Student: The target is a serine hydrolase domain-containing protein.

Target sequence: MAKQESLPRILCLHGAGSNGAIFRVQGRKIFSALGRDFQFVFIEAPFLSTPGPGMELFADSGPFYRWQCDMGASLSFDITTDEVNAERDKVRALLENHLLKKDDGKALFVGIMAFSQGARVATGLLMHLAQMRRRGRTDDFYDIKFAIINNATYPPLYLNDEMTTTPERVMIPTLHIHGSNDPWRPESENMLAEFFDLSCATVAGFTGKHQLPLATDDVDEVVTAIRRLSANATQDI

Starting minibinder: MTKEELVEEFTDDSIFREFFGLGSDRESEEEKEQLKKVFRKMISNKAKKAKTDEELDKLRKELKEDFKF

Folding the sequences together gives this model.
């Protein structure tokens, strides 16, 4: 039986106005069921935030973080290109720092799991990694082989200027988890349809809102799908 | 039963260990304690939403199902 520290790692990206501990609690049954398959590494987004929508159960569990600027109704015309690019570059640097191979005795990163705004980030990261791979710059970073995209919002957070002109679809195996009553489900469907290759993507729906599955049958379906996703990614190597 | 009794029932160390195990290979005792606080607060906030004993009993049944593996 493998020790947890020897298991392949999945990088976990929380939603807006949330944090890593909250995400771990939100997905607790999925993470627990896969605790002998993977190490889940929960990281914090780099910018402080107020709690996100739907965070009533966690309102006293701060601090809360965001990946993208929460512009609300008023976008300052002058915080514009330079400030947006600085935030984007900080997000890219943070993610690259986690995915850069290190001689630290830790297992490989093999996947990404993300929720809501974190899934916008994950999609942008996957596109960034694919772009670097096409340019022959892949040997410094772990090879991310699959991703789990939970209730994504839309569109991707593009991590460099080139992505904004001709974004390519994510071509690695992915699982998309959609709550049937999620107010953001249309955004999740748009994200999937526009930014993922449908021959590589699988959808798991569950009865629920903007949340991760907790009902036993839904968890079992998702866990089975994640294990299949991982096995298929390994076979394609 | 009281709301406090419900919270204690579902934040017992054995339940916490069942859901969260040893966590990642980098979890400190401080990180584990933070996670326990977040989980306890979530359960407590769920319990505060129950306005009647019947709603509290319903919540208890839901939590029992959530903690099955």
């Amino acid at each position: 039986m493998a020790k947890q520290e020897s298991l392949p790692r999945i990088l976990c990206l929380h939603g807006a106005g949330s944090n890593g501990a909250i995400f771990r609690v939100q997905g607790r049954k999925i993470f627990s069921a896969l605790g002998r398959d993977f190490q889940f590494v929960f990281i914090e987004a780099p910018f402080l935030s107020t709690p996100g929508p739907g965070m009533e159960l966690f309102a006293d569990s701060g601090p809360f973080y965001r990946w993208q600027c929460d512009m609300g109704a008023s976008l300052s015309f002058d915080i514009t290109t330079d400030e947006v690019n600085a935030e984007r570059d900080k997000v890219r640097a943070l993610l690259e720092n986690h995915l850069l191979k290190k001689d630290d005795g830790k297992a490989l990163f093999v996947g990404i799991m993300a929720f809501s705004q974190g899934a916008r980030v994950a999609t942008g990261l996957l596109m960034h990694l694919a772009q670097m791979r096409r340019r022959g710059r892949t040997d410094d970073f772990y090879d991310i082989k699959f991703a789990i995209i939970n209730n994504a919002t839309y569109p991707p957070l593009y991590l460099n200027d080139e992505m904004t002109t001709t974004p390519e679809r994510v071509m690695i195996p992915t699982l998309h988890i959609h709550g049937s009553n999620d107010p953001w489900r249309p955004e999740s469907e748009n994200m999937l349809a526009e930014f993922f290759d449908l021959s590589c993507a699988t959808v798991a729906g569950f009865t629920g809102k903007h949340q991760l599955p907790l009902a036993t049958d839904d968890v079992d379906e998702v866990v089975t799908a994640i294990r299949r996703l991982s096995a298929n990614a390994t076979q394609d190597i | 039963m009281t709301k406090e009794e419900l919270v204690e029932e579902f934040t017992d160390d054995s339940i916490f260990r069942e859901f969260f195990g040893l966590g990642s290979d980098r979890e400190s005792e401080e990180e584990k304690e933070q996670l326990k606080k977040v989980f306890r607060k979530m359960i407590s906030n769920k319990a505060k939403k129950a306005k009647t004993d019947e709603e509290l009993d319903k919540l208890r049944k839901e939590l029992k199902e959530d903690f099955k593996f």

Tutor: All structures and outcomes here are computed predictions, plausible but unconfirmed by measurement.

Student: The first variant swaps R26Y, F39Y and D66M into the binder. What happens?

Tutor: Binder Arg26 has no stable partner, Phe39 rests against target Val25 and Arg28, and Asp66 salt-bridges that arginine. The variant ranks far worse than the start, our baseline, and cannot be placed reliably. Removing Asp66's charge may contribute.

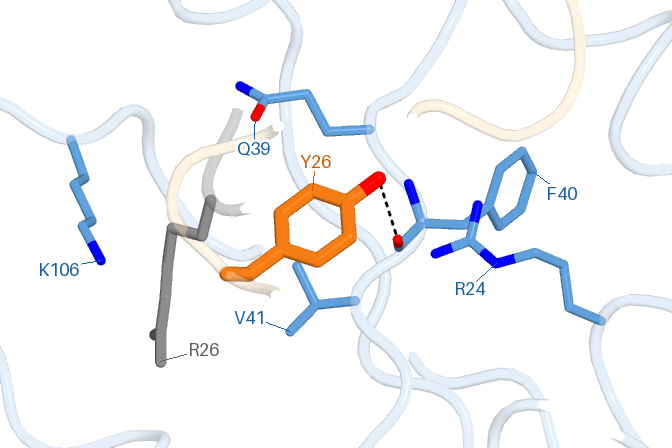
R26Y near target Arg24 and Gln39, with the old side chain gray, the new orange and target residues blue. Throughout, dashed lines are the polar contacts of just the one model drawn; the text counts only contacts that most of the models share.

Student: And V38L? Binder Val38, in helix 3, sits among target Ala21, Ile22, Val25, Phe58 and Ser61.

Tutor: It underperforms in silico. Leucine keeps those neighbors, but binder Leu35 leaves target Ala21, and binder Asn45 loses its hydrogen bond to target Asp60. Extra bulk probably displaces the helix.

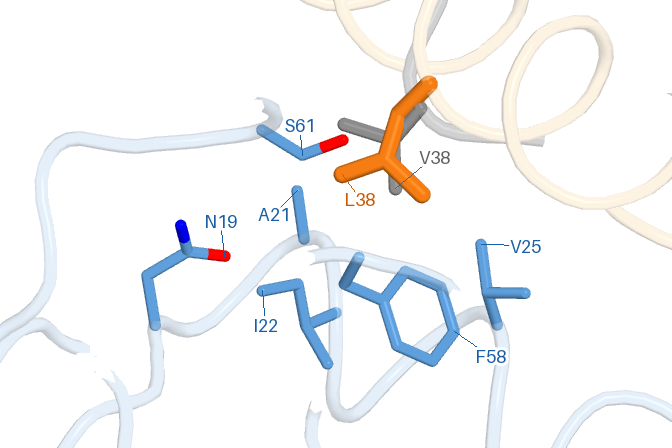
V38L among target Ala21, Ile22, Val25 and Phe58.

Student: What about F19D, E27L and F39Y? Binder Phe19 lies against target Arg28 and Lys29, while Glu27 salt-bridges target Arg24.

Tutor: This ranks worse. Asp19 loses steady contact, Leu27 only grazes target Arg24, and Tyr39 keeps phenylalanine's partners. Lost packing and charge pairing are plausible causes.

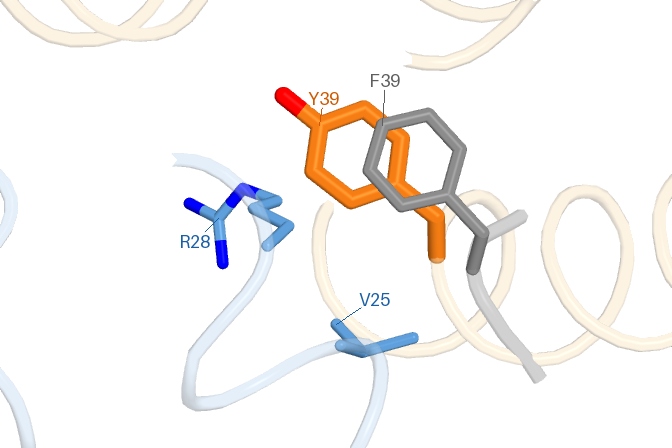
F39Y beside target Val25 and Arg28.

Student: How do F19Y, D25E and K41M fare? The binder's loop residue Asp25 has no lasting contact, and its Lys41 leans on target Asp60.

Tutor: They rank about level with the baseline. Tyr19 touches target Arg28 and makes a backbone hydrogen bond to target Ser32, Glu25 stays free, and Met41 still meets Asp60. Keeping the ring may preserve enough packing.

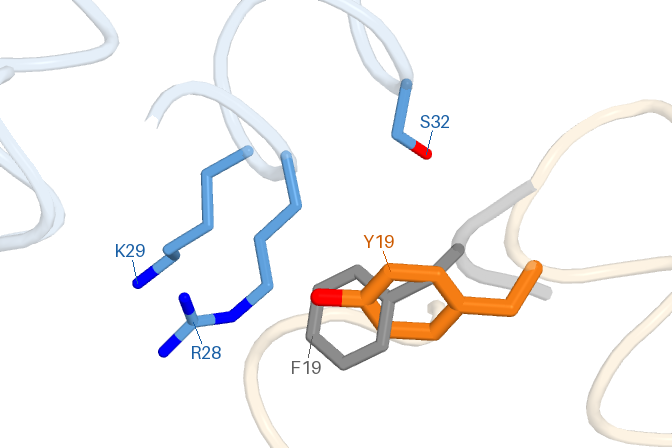
F19Y near target Arg28, Lys29 and Ser32.

Student: Take S24Y, K41M and K46I. Binder Ser24 brushes target Gln4 and Arg24, and Lys46 contacts target Leu57.

Tutor: The variant underperforms badly in silico. Tyr24 skims target Arg24, while Met41 and Ile46 keep their partners. Hydrogen bonds from binder Phe20 to target Arg24 and binder Asn45 to target Asp60 disappear, though that hardly explains so large a drop.

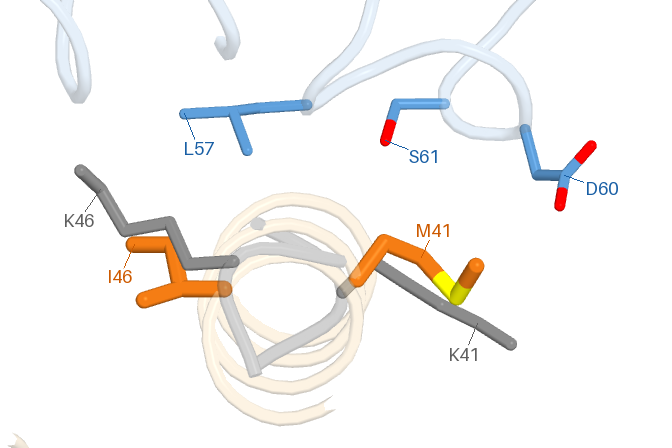
K41M and K46I by target Leu57 and Asp60.

Student: And E18Y, N45Q and E65K?

Tutor: Binder Glu18's backbone bonds to target Ser32, Asn45 hydrogen-bonds to target Asp60 and Leu57's backbone, and Glu65 grazes target Lys29 and Thr216. The combination ranks worse. Tyr18 adds packing and Lys65 is unengaged, while Gln45 loses both hydrogen bonds, perhaps because it is too long.

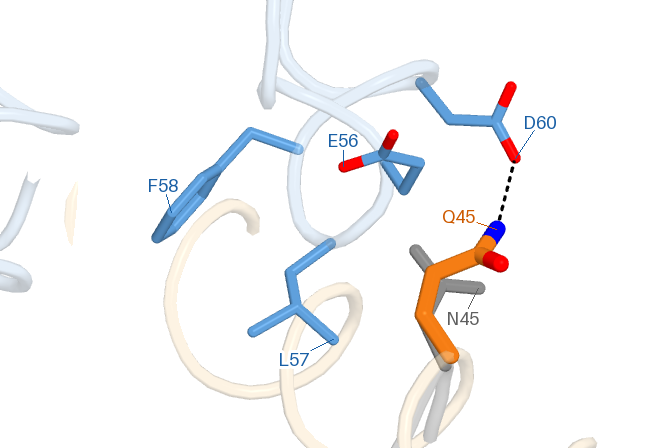
N45Q beside target Leu57 and Asp60.

Student: What does M42K do? Binder Met42 nestles among target Val25, Arg28, Leu57 and Phe58.

Tutor: It ranks far worse, with no dependable placement on the target. Lysine would likely bury a positive charge in a greasy patch, beside an arginine that repels it.

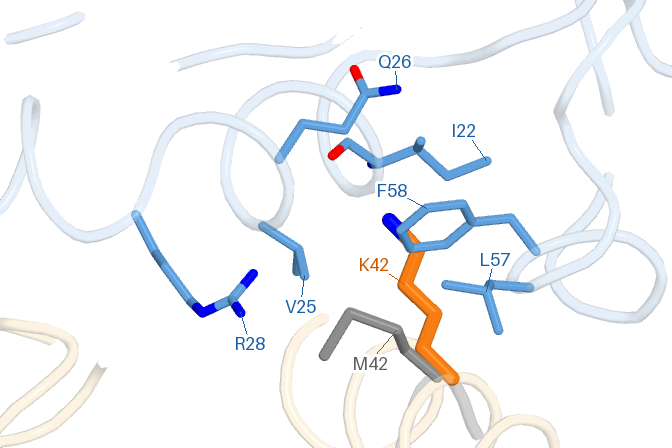
M42K laid onto the earlier design's pose, among target Val25, Arg28, Leu57 and Phe58.

Student: Consider S24D, K41R and D66Y, at binder positions that respectively brush target Arg24, touch Asp60 and salt-bridge Arg28.

Tutor: Together they underperform in silico. Asp24 has no stable contact, Arg41 hydrogen-bonds to target Asp60's backbone, and Tyr66 lies against target Lys29 and Leu214. These gains may not repay the lost salt bridge.

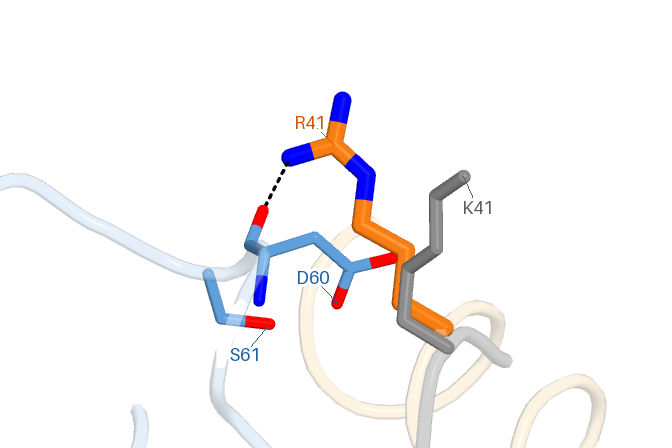
K41R near target Asp60 and Ser61.

Student: What of F20W, D25E and N45D? Binder Phe20 covers target Arg24, Val25 and Arg28.

Tutor: The ranking is much worse. Trp20 keeps those contacts, and Glu25 pairs with target Arg9 and Lys106. However, Asp45 loses asparagine's hydrogen bonds, and binder Glu27 loses its salt bridge. Aspartate lacks the amide's hydrogen donor, which may be part of the cost.

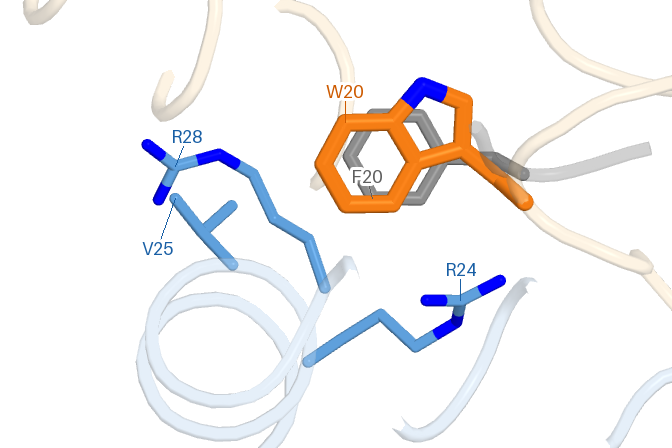
F20W against target Arg24, Val25 and Arg28.

Student: And F20L, G23D and N45E? Binder Gly23 lightly touches target Gln4 and Arg24.

Tutor: This variant ranks worse. Leu20 keeps its backbone bond but packs against target Arg28 alone, and Asp23 finds no partner. Glu45 sits near target Asp60, so repulsion may compound the reduced packing.

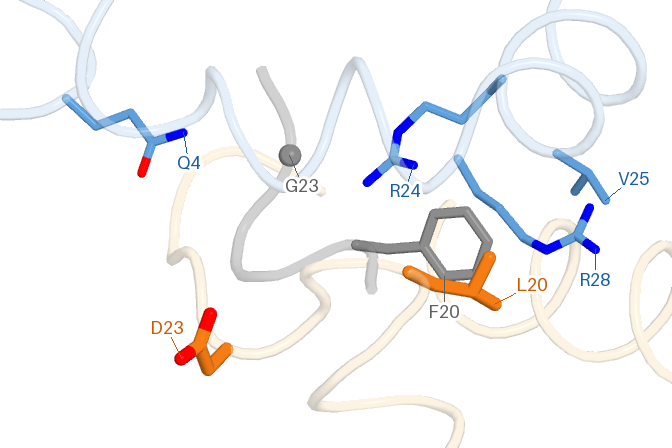
F20L and G23D near target Gln4, Arg24, Val25 and Arg28.

Student: How about K41Q, replacing the binder lysine resting on target Asp60?

Tutor: The rank is essentially unchanged. Gln41 hydrogen-bonds to target Ser61 and Asp60's backbone, but binder Asn45 loses its bond to Asp60, possibly cancelling the gain.

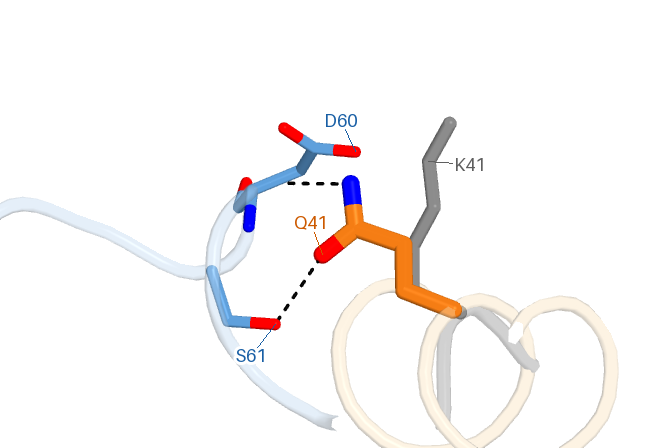
K41Q beside target Asp60 and Ser61.

Student: And K41N, at that same contact?

Tutor: It outperforms the start in silico and becomes the baseline. Asn41 makes the bonds glutamine makes, while binder Asn45 keeps its own. The shorter amide seems to accommodate both. Binder Phe19 also gains contact with target Ser32.

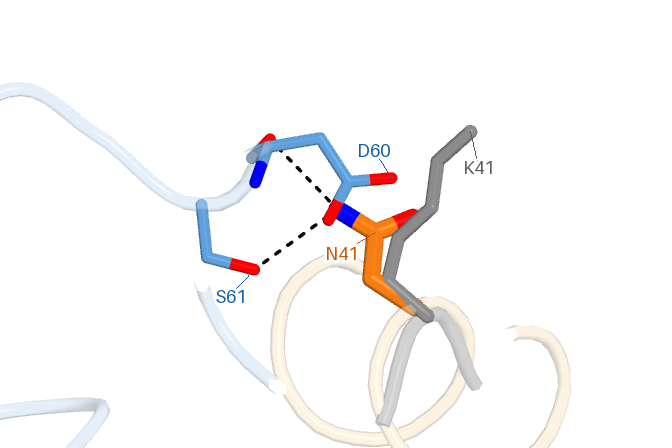
K41N beside target Asp60 and Ser61.

Student: With Asn41 carried forward, what does L22I do? Leu22, in the binder's loop, skims target Arg24.

Tutor: It ranks worse. Ile22 meets target Gly35, binder Lys49 pairs with target Glu56, and binder Arg26 leaves target Gln39. The contacts offer no clear explanation.

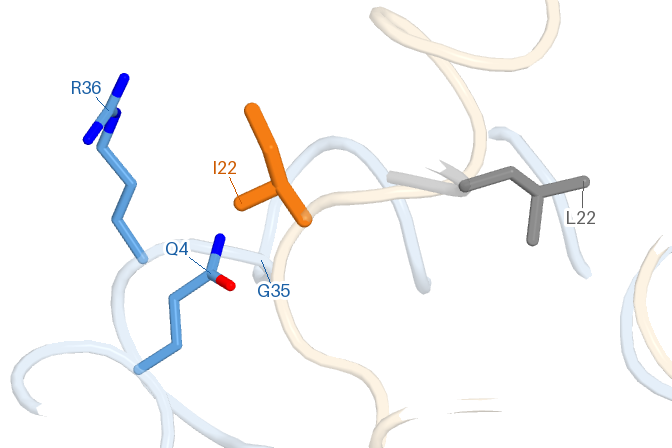
L22I near target Gln4, Gly35 and Arg36, with the old binder laid onto the new pose.

Student: And G21P? Binder Gly21 has no consistent target contact.

Tutor: That swap underperforms in silico. Pro21 grazes target Arg24, and binder Phe19 and Phe20 lose their backbone hydrogen bonds to the target. Proline's rigid ring probably prevents a bend that glycine allows.

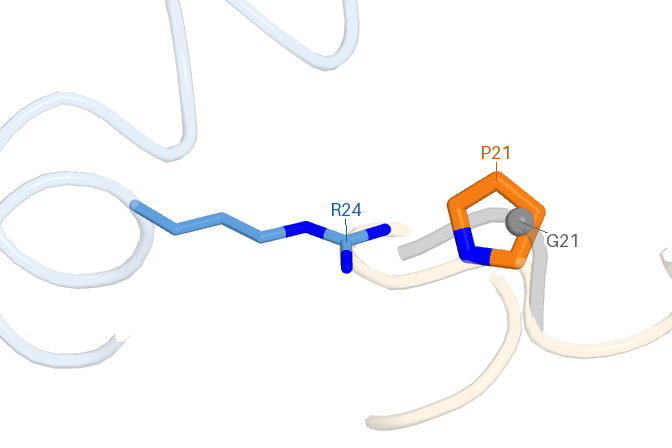
G21P near target Arg24.

Student: What about F19I, F39L and E65L? In this baseline, binder Phe19 touches target Arg28, Lys29 and Ser32, Phe39 touches target Val25, and Glu65 brushes target Lys29.

Tutor: They rank worse. Ile19 retains only Arg28 and Leu39 scarcely reaches Val25, although Leu65's backbone bonds to Lys29. The smaller side chains may cover this surface less well than rings.

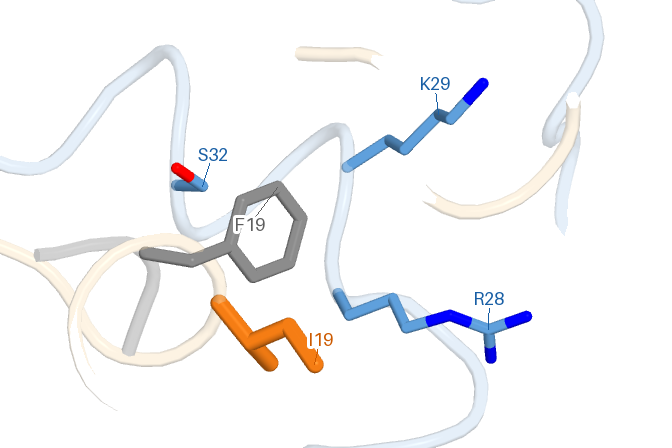
F19I by target Arg28, Lys29 and Ser32.

Student: And E27D, K37R and F39Y? Binder Glu27 pairs with target Arg24, Lys37 grazes target Asp60, and Phe39 meets target Val25.

Tutor: This variant outperforms the baseline in silico, and all three swaps are kept. Asp27 retains the salt bridge, Tyr39 retains Val25, and Arg37 hydrogen-bonds to target Gly62's backbone. That bond may help, but no swap can be credited alone.

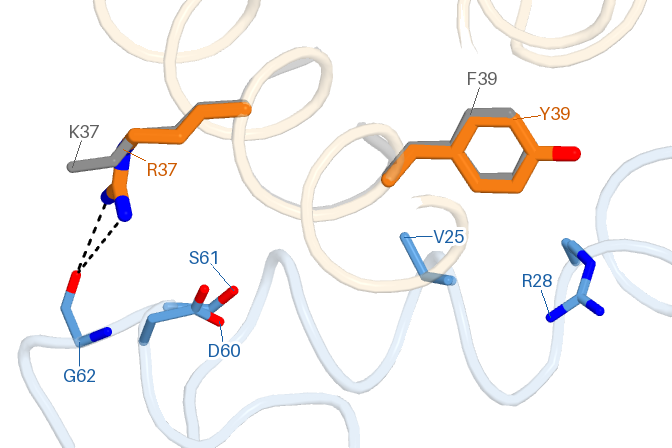
F39Y and K37R near target Val25, Arg28, Asp60 and Gly62.

Student: Which design is best overall?

Tutor: The one carrying E27D, K37R, F39Y and K41N, which ranks far better than the start and has a confidently predicted interface.

Its sequence: MTKEELVEEFTDDSIFREFFGLGSDRDSEEEKEQLKRVYRNMISNKAKKAKTDEELDKLRKELKEDFKF

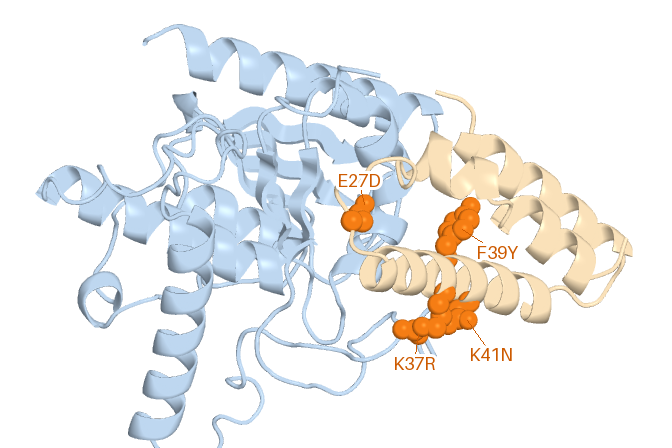
The final complex, with the target pale blue, the binder pale orange and side chains that differ from the start as orange spheres.

Student: So what does this target want from a binder?

Tutor: The predictions favor a nonpolar center on binder helix 3, with compact Val38 and uncharged Met42 against the target patch around Val25 and Phe58. Beside it, they favor short amides at binder positions 41 and 45, hydrogen-bonding to the target loop from Leu57 to Ser61. Binder Arg37 extends that network.

The evidence elsewhere comes mostly from combined swaps, so it is less certain. It suggests aromatic rings at binder positions 19, 20 and 39, and acids at 27 and 66 to pair with target Arg24 and Arg28. In the binder, the predictions argue against leucine at 38, lysine at 42, longer or acidic residues at 45, proline at 21 and isoleucine at 22.